How does a small protein grip a surface where acidic side chains, exposed backbone and a few nonpolar patches lie side by side? Charged and polar groups are costly to take out of water without a partner, so whatever covers them has to match their chemistry as well as their shape. That is the problem at this site on the type II restriction enzyme MthTI from Methanothermobacter thermautotrophicus, and our binder is a nanobody. All structures and binding outcomes here are computed, not measured.

Here is the target: MSNLLQAIMNIKSIQERNLGSYKGVQDSKNRMNQMGVTLEVFLKDAFCNTFDIENKDLVYSEYFSYLGNQNNPPDMILKGGDAVEVKKITGIKTSIQLNSSYPKSKLFVSDSRITEACKNCEDWEVKDIIYAIGTIPNRVLKLMFFVYGDCYAASPSIYQRIVEEVKGGLHSTGLEFSETNELGRINRVDPLGITDLRVRGMWIIKHPIKVFKNIIPPESIKNNNFNLIALMKAEKYKQFPKKDRKRIEAEDNIEVTDVKIKDPDNPAKLLDSVLVRYDEI

And here is the starting nanobody: EVQLVESGGGVVQPGGSLRLSCAASGFTFSKNMMSWVRQAPGKGPEWVSRIGAKNSYTMYADSVKGRFTISRDNSKNTLYLQMNSLRPEDTALYYCARWFYGDTMDQSSSQGTLVTVSS

This is the structural model for those sequences.
């Protein structure tokens, strides 16, 4: 079974092994482009250690219980492990578009946006979710940030309260509303009755580099060729196999450190967390 | 029990140098970022320098940039501060601390080491 610590080690290995040796890549400094793959494929290869393997689908079927589509979260589920949601950002520190789905602290099998295939891929009720955020200015992967949802997103009730308040406000206008999974839909708003208005929530969240600047100084990433950062609660880190924790802690150029973060549900509280960094200068 | 024991302080003339040490025990040193902090007589604590877990991510207060160098030896569980071109305003009690977040410090069992810069 694969996990985030193994993926980090596999990314480190491919980055070190393939500096300057790739062929056919138009943007020679972009490791992702050097391999001719999308960020999602790069991440699948990271979890499976399949960067150089031709028959990837066979290996993927051994490590993933679910591989998704762009329209439904999550993008992948590791067998017996975490869910992963991939986000590509083209600008450094640009806010992340989440569309009609508020950010998730955890993934629940009851979530309305996941597919039946995802619900049935394993026997599960709740999973940890990793937001895997790649920052790719000028088609070069500069920052790979893995952050667990429970370090980053508030509990669902906080977002659900806002949704209910906005829906209530729209209905108080006295306009006729259709039933919808959106915040609202107002039909026939023009004299000919040929125009409808759709009211949708479009959620955005700050890039984790901005959110976690108190444990990741901006100057420590500014001029590096590549930064990999992972953030998780200390209790999550301890749940990884001891073998995987010892392996990553032994690496000279990986820093595994105890830090604290503000609780997304109550910023007066600090949570014990683990920060993992691998940087190429 | 977390313990941090500082040493290497003393009296030195302006322009001189000192090397401070901080011996750490009771926690996994190599998994903790570390800071040096100083407190001059009659003043509050002033952050001096910070270092990542493996001799990386060094930062310095503007007042000491270019004169002080922070380092660590994880095999000896020891943090260092090399202080060069010392000035009278560097006179303070120096102590080390674990760093976890922002300007928050954990300095259990720390007594510090006194540095006096005078002619």
């Amino acid at each position: 079974m694969s996990n985030l610590l193994q993926a980090i080690m596999n990314i480190k290995s491919i980055q070190e092994r393939n500096l300057g040796s790739y062929k056919g890549v138009q943007d020679s400094k972009n490791r992702m482009n050097q391999m001719g793959v999308t960020l999602e494929v790069f991440l699948k290869d990271a979890f499976c250690n399949t960067f150089d393997i031709e028959n990837k689908d066979l290996v993927y079927s051994e490590y993933f219980s679910y591989l998704g589509n762009q329209n439904n979260p999550p993008d992948m589920i590791l067998k017996g492990g975490d869910a992963v949601e991939v986000k590509k950002i083209t600008g450094i520190k640009t806010s992340i578009q989440l569309n009609s789905s508020y950010p998730k602290s955890k993934l629940f099998v009851s979530d309305s946006r996941i597919t039946e295939a995802c619900k049935n891929c394993e026997d599960w009720e709740v999973k940890d979710i990793i937001y895997a955020i790649g920052t790719i200015p000028n088609r070069v992967l500069k920052l790979m940030f893995f952050v667990y949802g429970d370090c980053y997103a508030a509990s669902p009730s906080i977002y659900q309260r806002i949704v209910e308040e906005v829906k209530g406000g729209l209905h108080s206008t006295g306009l006729e509303f259709s039933e919808t999974n959106e915040l609202g839909r107002i039909n026939r708003v023009d004299p000919l009755g040929i125009t409808d208005l759709r009211v949708r929530g479009m959620w955005i969240i700050k890039h984790p580099i901005k959110v976690f600047k108190n444990i990741i100084p901006p100057e420590s990433i500014k001029n590096n060729n590549f930064n990999l950062i992972a953030l998780m609660k200390a209790e999550k880190y301890k749940q990884f196999p001891k073998k995987d924790r010892k392996r990553i802690e032994a690496e000279d150029n990986i820093e595994v450190t105890d830090v604290k973060i503000k609780d997304p549900d109550n910023p007066a509280k600090l949570l014990d967390s683990v920060l993992v960094r691998y940087d190429e200068i | 029990e977390v313990q941090l024991v500082e040493s290497g302080g003393g009296v030195v003339q302006p322009g001189g140098s000192l090397r401070l040490s901080c011996a750490a025990s009771g926690f996994t040193f190599s998994k903790n970022m570390m800071s040096w902090v100083r407190q001059a007589p009659g003043k509050g604590p002033e952050w001096v320098s910070r270092i990542g877990a493996k001799n990386s991510y060094t930062m310095y207060a503007d007042s000491v940039k270019g004169r002080f160098t922070i380092s660590r030896d994880n095999s000896k569980n020891t943090l260092y501060l090399q202080m060069n071109s010392l000035r009278p305003e560097d006179t303070a009690l120096y102590y080390c601390a674990r760093w976890f977040y922002g300007d928050t410090m954990d300095q259990s069992s720390s007594q510090g080491t006194l540095v006096t810069v005078s002619s």

Numbering runs sequentially along each chain, with no antibody scheme. The site centres on the target's strand from E255 to K262 and its loop around N214 to P217. Each variant is made from the best design so far, which I'll call the parent sequence.

We begin with F to W at position 100, in the binder's CDR3 loop. F100 rests against the target's D258, V259 and K260, and its backbone hydrogen-bonds to that of K260. Predicted affinity, with the parent sequence as reference, drops sharply. The complex can no longer be modelled reliably; perhaps the larger ring cannot fit while the backbones stay paired. We keep F100.

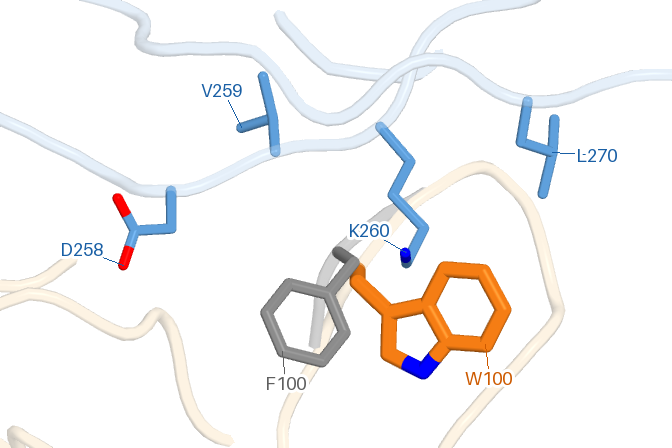
F to W at position 100, with the old side chain gray, the new one orange, and target residues D258, V259, K260 and L270 blue. Dashes in these pictures mark polar contacts in a single prediction; only those that persist from model to model count as bonds in the text.

Next come A to G at position 53 and Y to F at position 57, together in CDR2. A53 touches the target's E255 and hydrogen-bonds to it through the backbone. Y57 lies against target residues S220, E255, R277 and D279, hydrogen-bonding to D279. The computed binding verdict: improved. G53 keeps the backbone bond, while F57 gives up the S220 contact and the bond to D279. Trimming may ease crowding, but I can't credit either edit alone. Both enter the parent sequence.

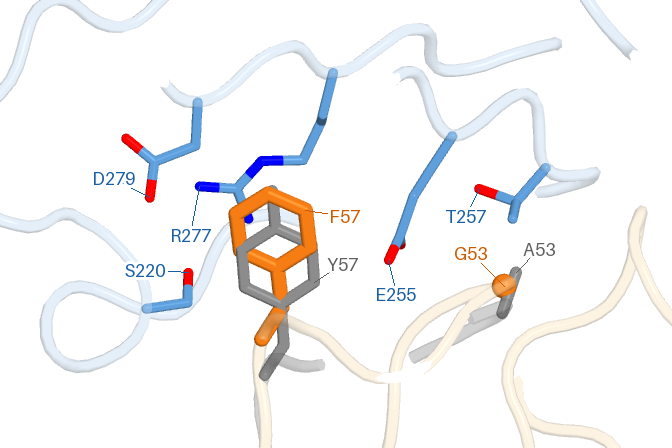
A to G at position 53 and Y to F at position 57, with target residues S220, E255, T257, R277 and D279.

Now take G to N at position 53, where the glycine's backbone bonds to the target's E255. This one is worth a look, because it severely impairs predicted binding. No trustworthy pose emerges, and I suspect asparagine lacks room so close to the strand. Glycine stays.

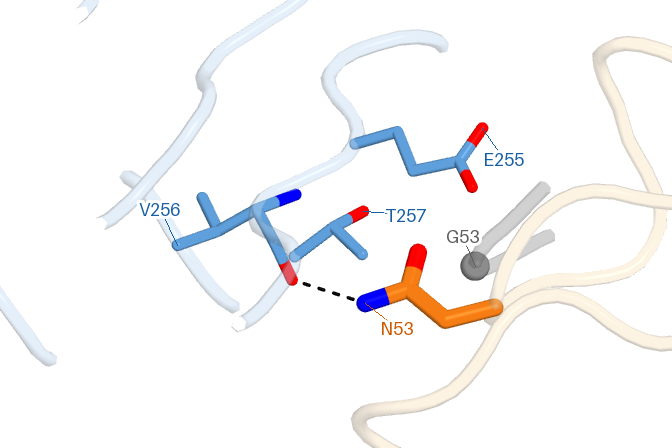
G to N at position 53, with target residues E255, V256 and T257.

What about F to L at position 57? The ring lies across the target's E255, R277 and D279. I'd call this a heavy loser for predicted binding. The binder's placement becomes uncertain, possibly because branched leucine cannot cover those side chains as a flat ring does. We retain F57.

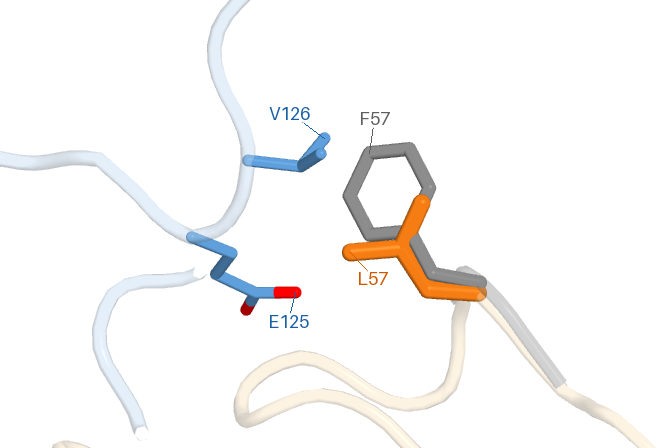
F to L at position 57, with the parent binder overlaid on the variant's pose and target residues E125 and V126.

Back in CDR3, we have Y to R at position 101. The tyrosine hydrogen-bonds to the target's N214 and lies against K260 and K262. Modelled affinity falls far below that of the parent sequence, with no dependable structure. Although much of the site is acidic, this corner holds lysines, which may repel arginine. The edit is dropped.

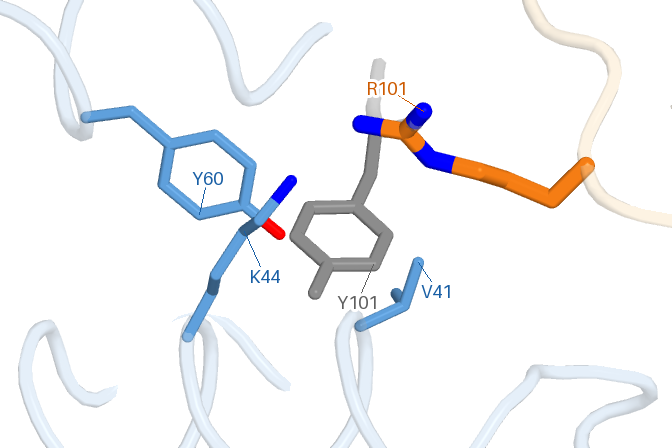
Y to R at position 101, with the parent binder overlaid on the variant's pose and target residues V41, K44 and Y60.

In CDR1, consider M to F at position 33, where methionine leans on the target's T257. The verdict on predicted binding: worsened. F33 still touches T257, and the binder's K31 gains a salt bridge to the target's D258. However, binder K54 loses its bond to the backbone of target E249, and F57 leaves target D279. This ring may shift its neighbours without adding contacts of its own. M33 stays.

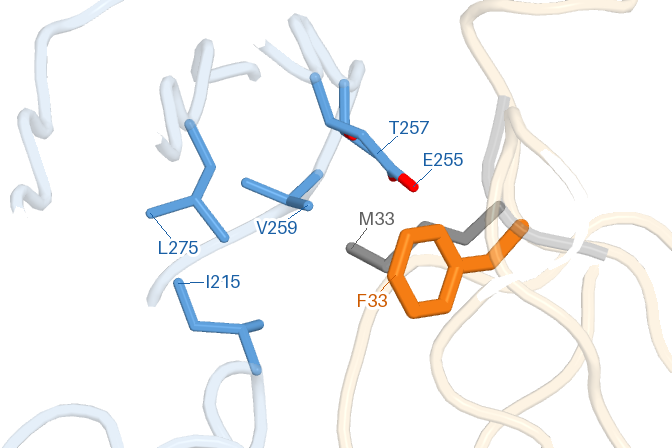
M to F at position 33, with target residues I215, E255, T257, V259 and L275.

The next variant has F to E at position 100, replacing the ring that covers the target's D258 through K260. It deserves a look because it is expected to damage binding badly. No convincing complex forms. The likely trouble is lost nonpolar surface, plus a negative charge beside D258. We keep phenylalanine.

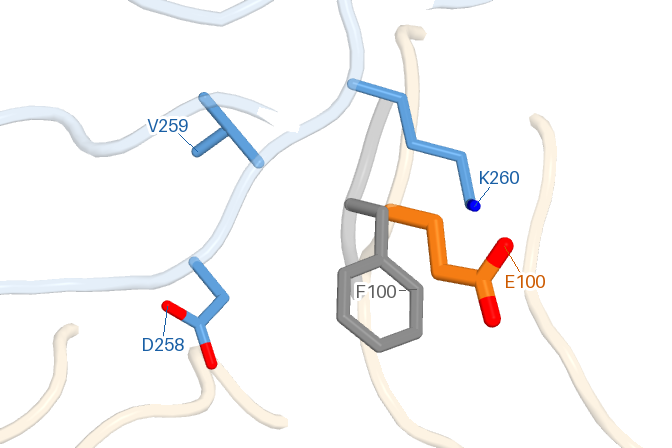
F to E at position 100, with target residues D258, V259 and K260.

Now M to W at position 33, again replacing the methionine against the target's T257. I'd call this a winner for predicted binding. W33 keeps T257, reaches the target's P217 and E255, and hydrogen-bonds to E255. Binder K31 gains contacts with target V256 and D258, including a salt bridge to the latter, though K54 and F57 lose some packing. Indole offers more reach than phenylalanine and a polar edge, which may suit this mixed patch. W33 is carried forward.

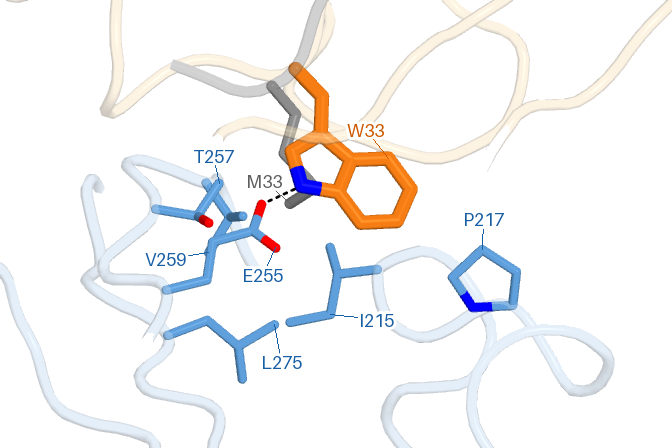
M to W at position 33, with target residues including P217, E255 and T257.

With Y to A at position 101, we change the side chain that meets the target's N214, K260 and K262. Computed affinity decreases greatly relative to the parent sequence, and the pose is unresolved. A methyl group presumably replaces neither the ring's packing nor its hydrogen bond. Tyrosine remains.

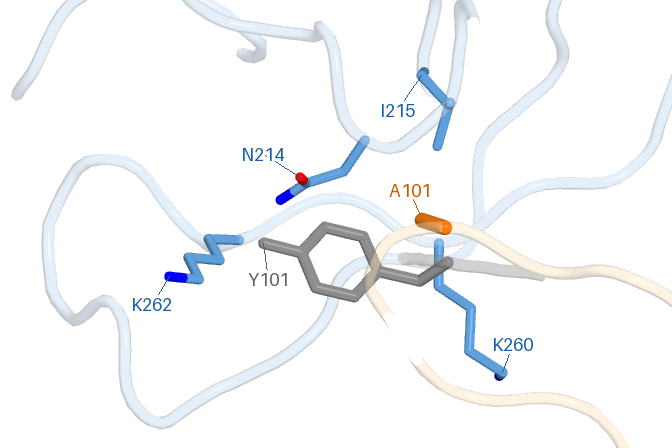
Y to A at position 101, with target residues N214, I215, K260 and K262.

Then comes G to V at position 53, where the backbone holds the target's E255. The modelled binding verdict: much worse, with no reliable placement. Polar asparagine and nonpolar valine fare alike, which suggests a limit on space or backbone shape. We stay with glycine.

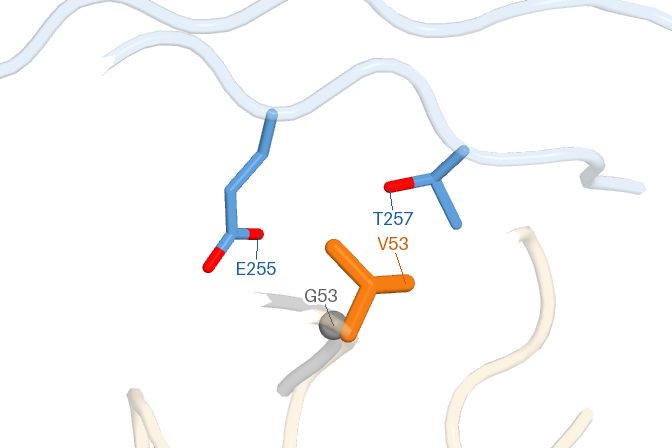
G to V at position 53, with target residues E255 and T257.

Next door is K to R at position 54. The lysine hydrogen-bonds to the target's backbone at E249, E251 and I254, where a helix gives way to a loop. This edit is instructive, because it greatly weakens predicted binding despite preserving the charge. There is no credible pose to inspect, but a compact ammonium group probably nests among those carbonyls better than a broad guanidinium. K54 is retained.

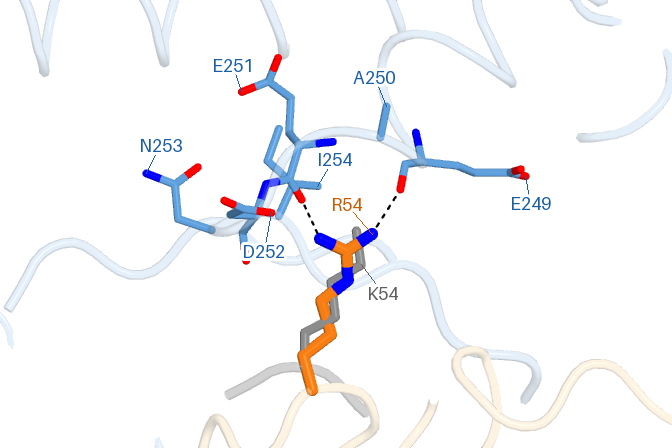
K to R at position 54, with target residues E249 through I254.

Consider G to S at position 102, whose backbone pairs with that of the target's N214. I'd call it a probable loser for predicted binding. Serine keeps that bond and adds a side-chain bond to the same residue's backbone, and binder D103 also bonds to N214. Meanwhile, binder W99 loses N214, and K31 loses its V256 contact and D258 salt bridge. Those losses may outweigh the gains, so G102 stays.

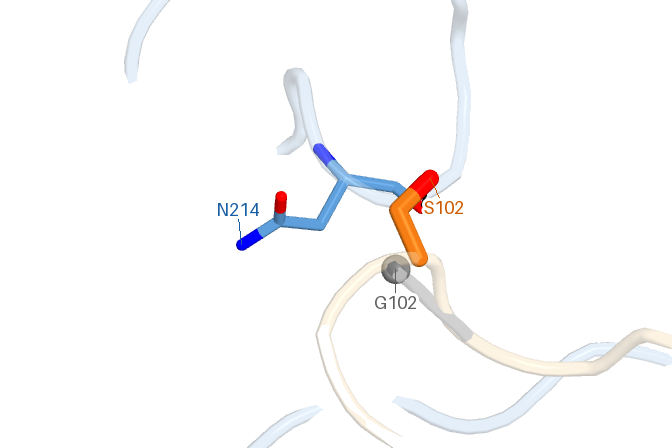
G to S at position 102, with target residue N214.

We move to M to L at position 59, where methionine sits against the target's P217. Predicted affinity decreases against the parent sequence. Leucine also touches P217, and binder K54 even gains packing, so the contacts don't explain this result. The edit is set aside.

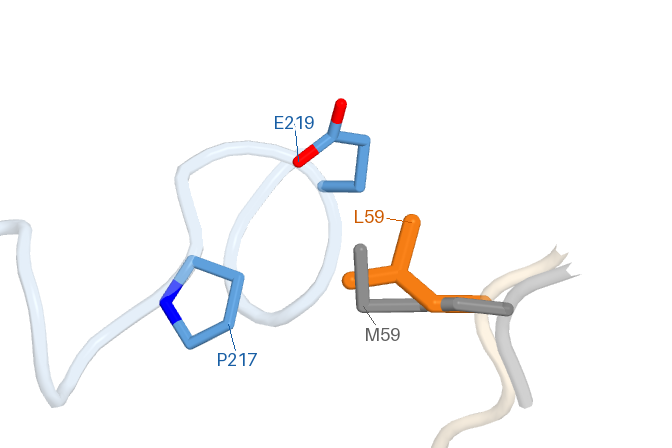
M to L at position 59, with target residues P217 and E219.

M to F at position 59 starts from that same contact with the target's P217. The computed verdict for binding: improved. F59 still meets P217, while binder F57 loses a contact with target E219. Aromatic faces often stack well on proline, which could distinguish phenylalanine from leucine, though the contacts alone don't establish that. F59 joins the parent sequence.

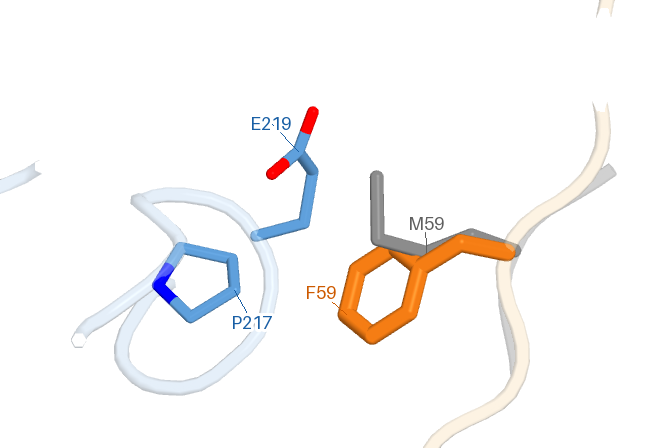
M to F at position 59, with target residues P217 and E219.

Now G to S at position 52, where glycine only grazes the target's E255. This is worth a look, because it improves predicted binding. Serine hydrogen-bonds to E255, binder W33 switches its bond from E255 to target T257, and binder K54 settles against D252 and E255. A small hydroxyl plausibly satisfies the carboxylate and frees the indole for another partner. We carry S52 forward.

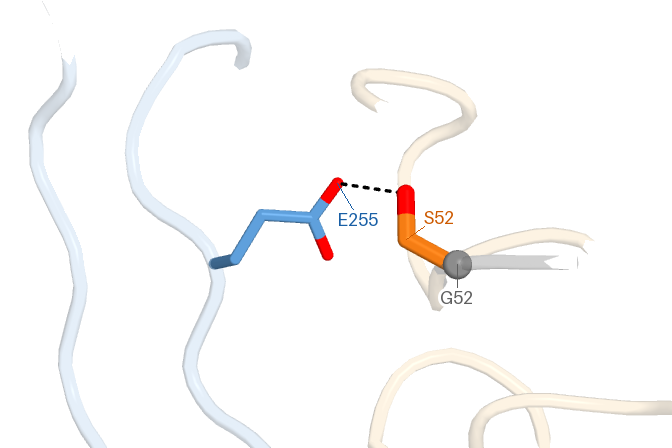
G to S at position 52, with target residue E255.

Take W to Y at position 33. The tryptophan now touches the target's P217 and T257 and hydrogen-bonds to T257. I'd call this neutral for modelled binding. Tyrosine keeps only the T257 packing, but binder K31, N55 and Y101 gain contacts with target E249, E255 and L270, respectively, which may compensate. The parent sequence keeps W33.

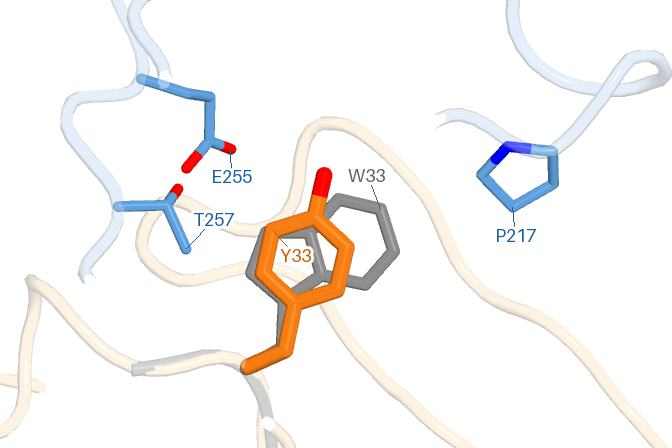
W to Y at position 33, with target residues P217, E255 and T257.

With Y to N at position 101, we again replace the ring that bonds to the target's N214 and lies along K260 and K262. Expected affinity decreases relative to the parent sequence. Asparagine bonds to the K260 backbone, and binder G102 and D103 gain bonds to N214, but the ring's packing is gone and F100 slips off target D258. New hydrogen bonds apparently don't make up for that surface. Y101 stays.

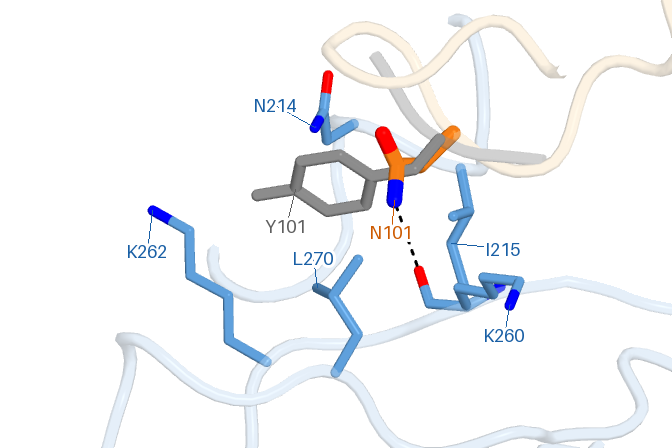
Y to N at position 101, with target residues N214, I215, K260, K262 and L270.

The best design overall therefore carries W33, S52, G53, F57 and F59. It is predicted to bind far better than the start, with a confidently modelled interface.

Here is its sequence: EVQLVESGGGVVQPGGSLRLSCAASGFTFSKNWMSWVRQAPGKGPEWVSRISGKNSFTFYADSVKGRFTISRDNSKNTLYLQMNSLRPEDTALYYCARWFYGDTMDQSSSQGTLVTVSS

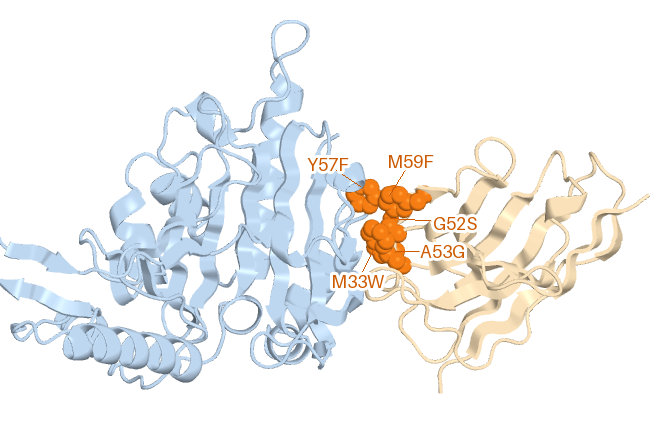
The whole final complex, with the target pale blue, the binder pale orange, and side chains that differ from the start as orange spheres.

So what does this target want? The predictions favor a binder that pairs with its backbone, through binder K31 to D258, F100 to K260 and G102 to N214. They favor lysine at 54 for the carbonyls at the helix end, and small residues around the target's E255: serine at 52 to donate a hydrogen bond, and glycine at 53, apparently to leave room. The best model also has binder S56 bonding to E255 and K31 forming salt bridges with E249 and D258, though neither position is varied here.

Around that polar network, the predictions favor particular aromatic rings on the binder: tryptophan or tyrosine at 33 against T257, phenylalanine at 57 over R277 and D279, phenylalanine at 59 against P217, and F100 and Y101 along the strand. They disfavor asparagine or valine at 53, arginine at 54, leucine at 57 or 59, phenylalanine at 33, tryptophan or glutamate at 100, losing the ring at 101, and probably serine at 102. In these models, keeping a charge or adding a hydrogen bond is not enough, so judge each edit by its shape and by what happens to its neighbours.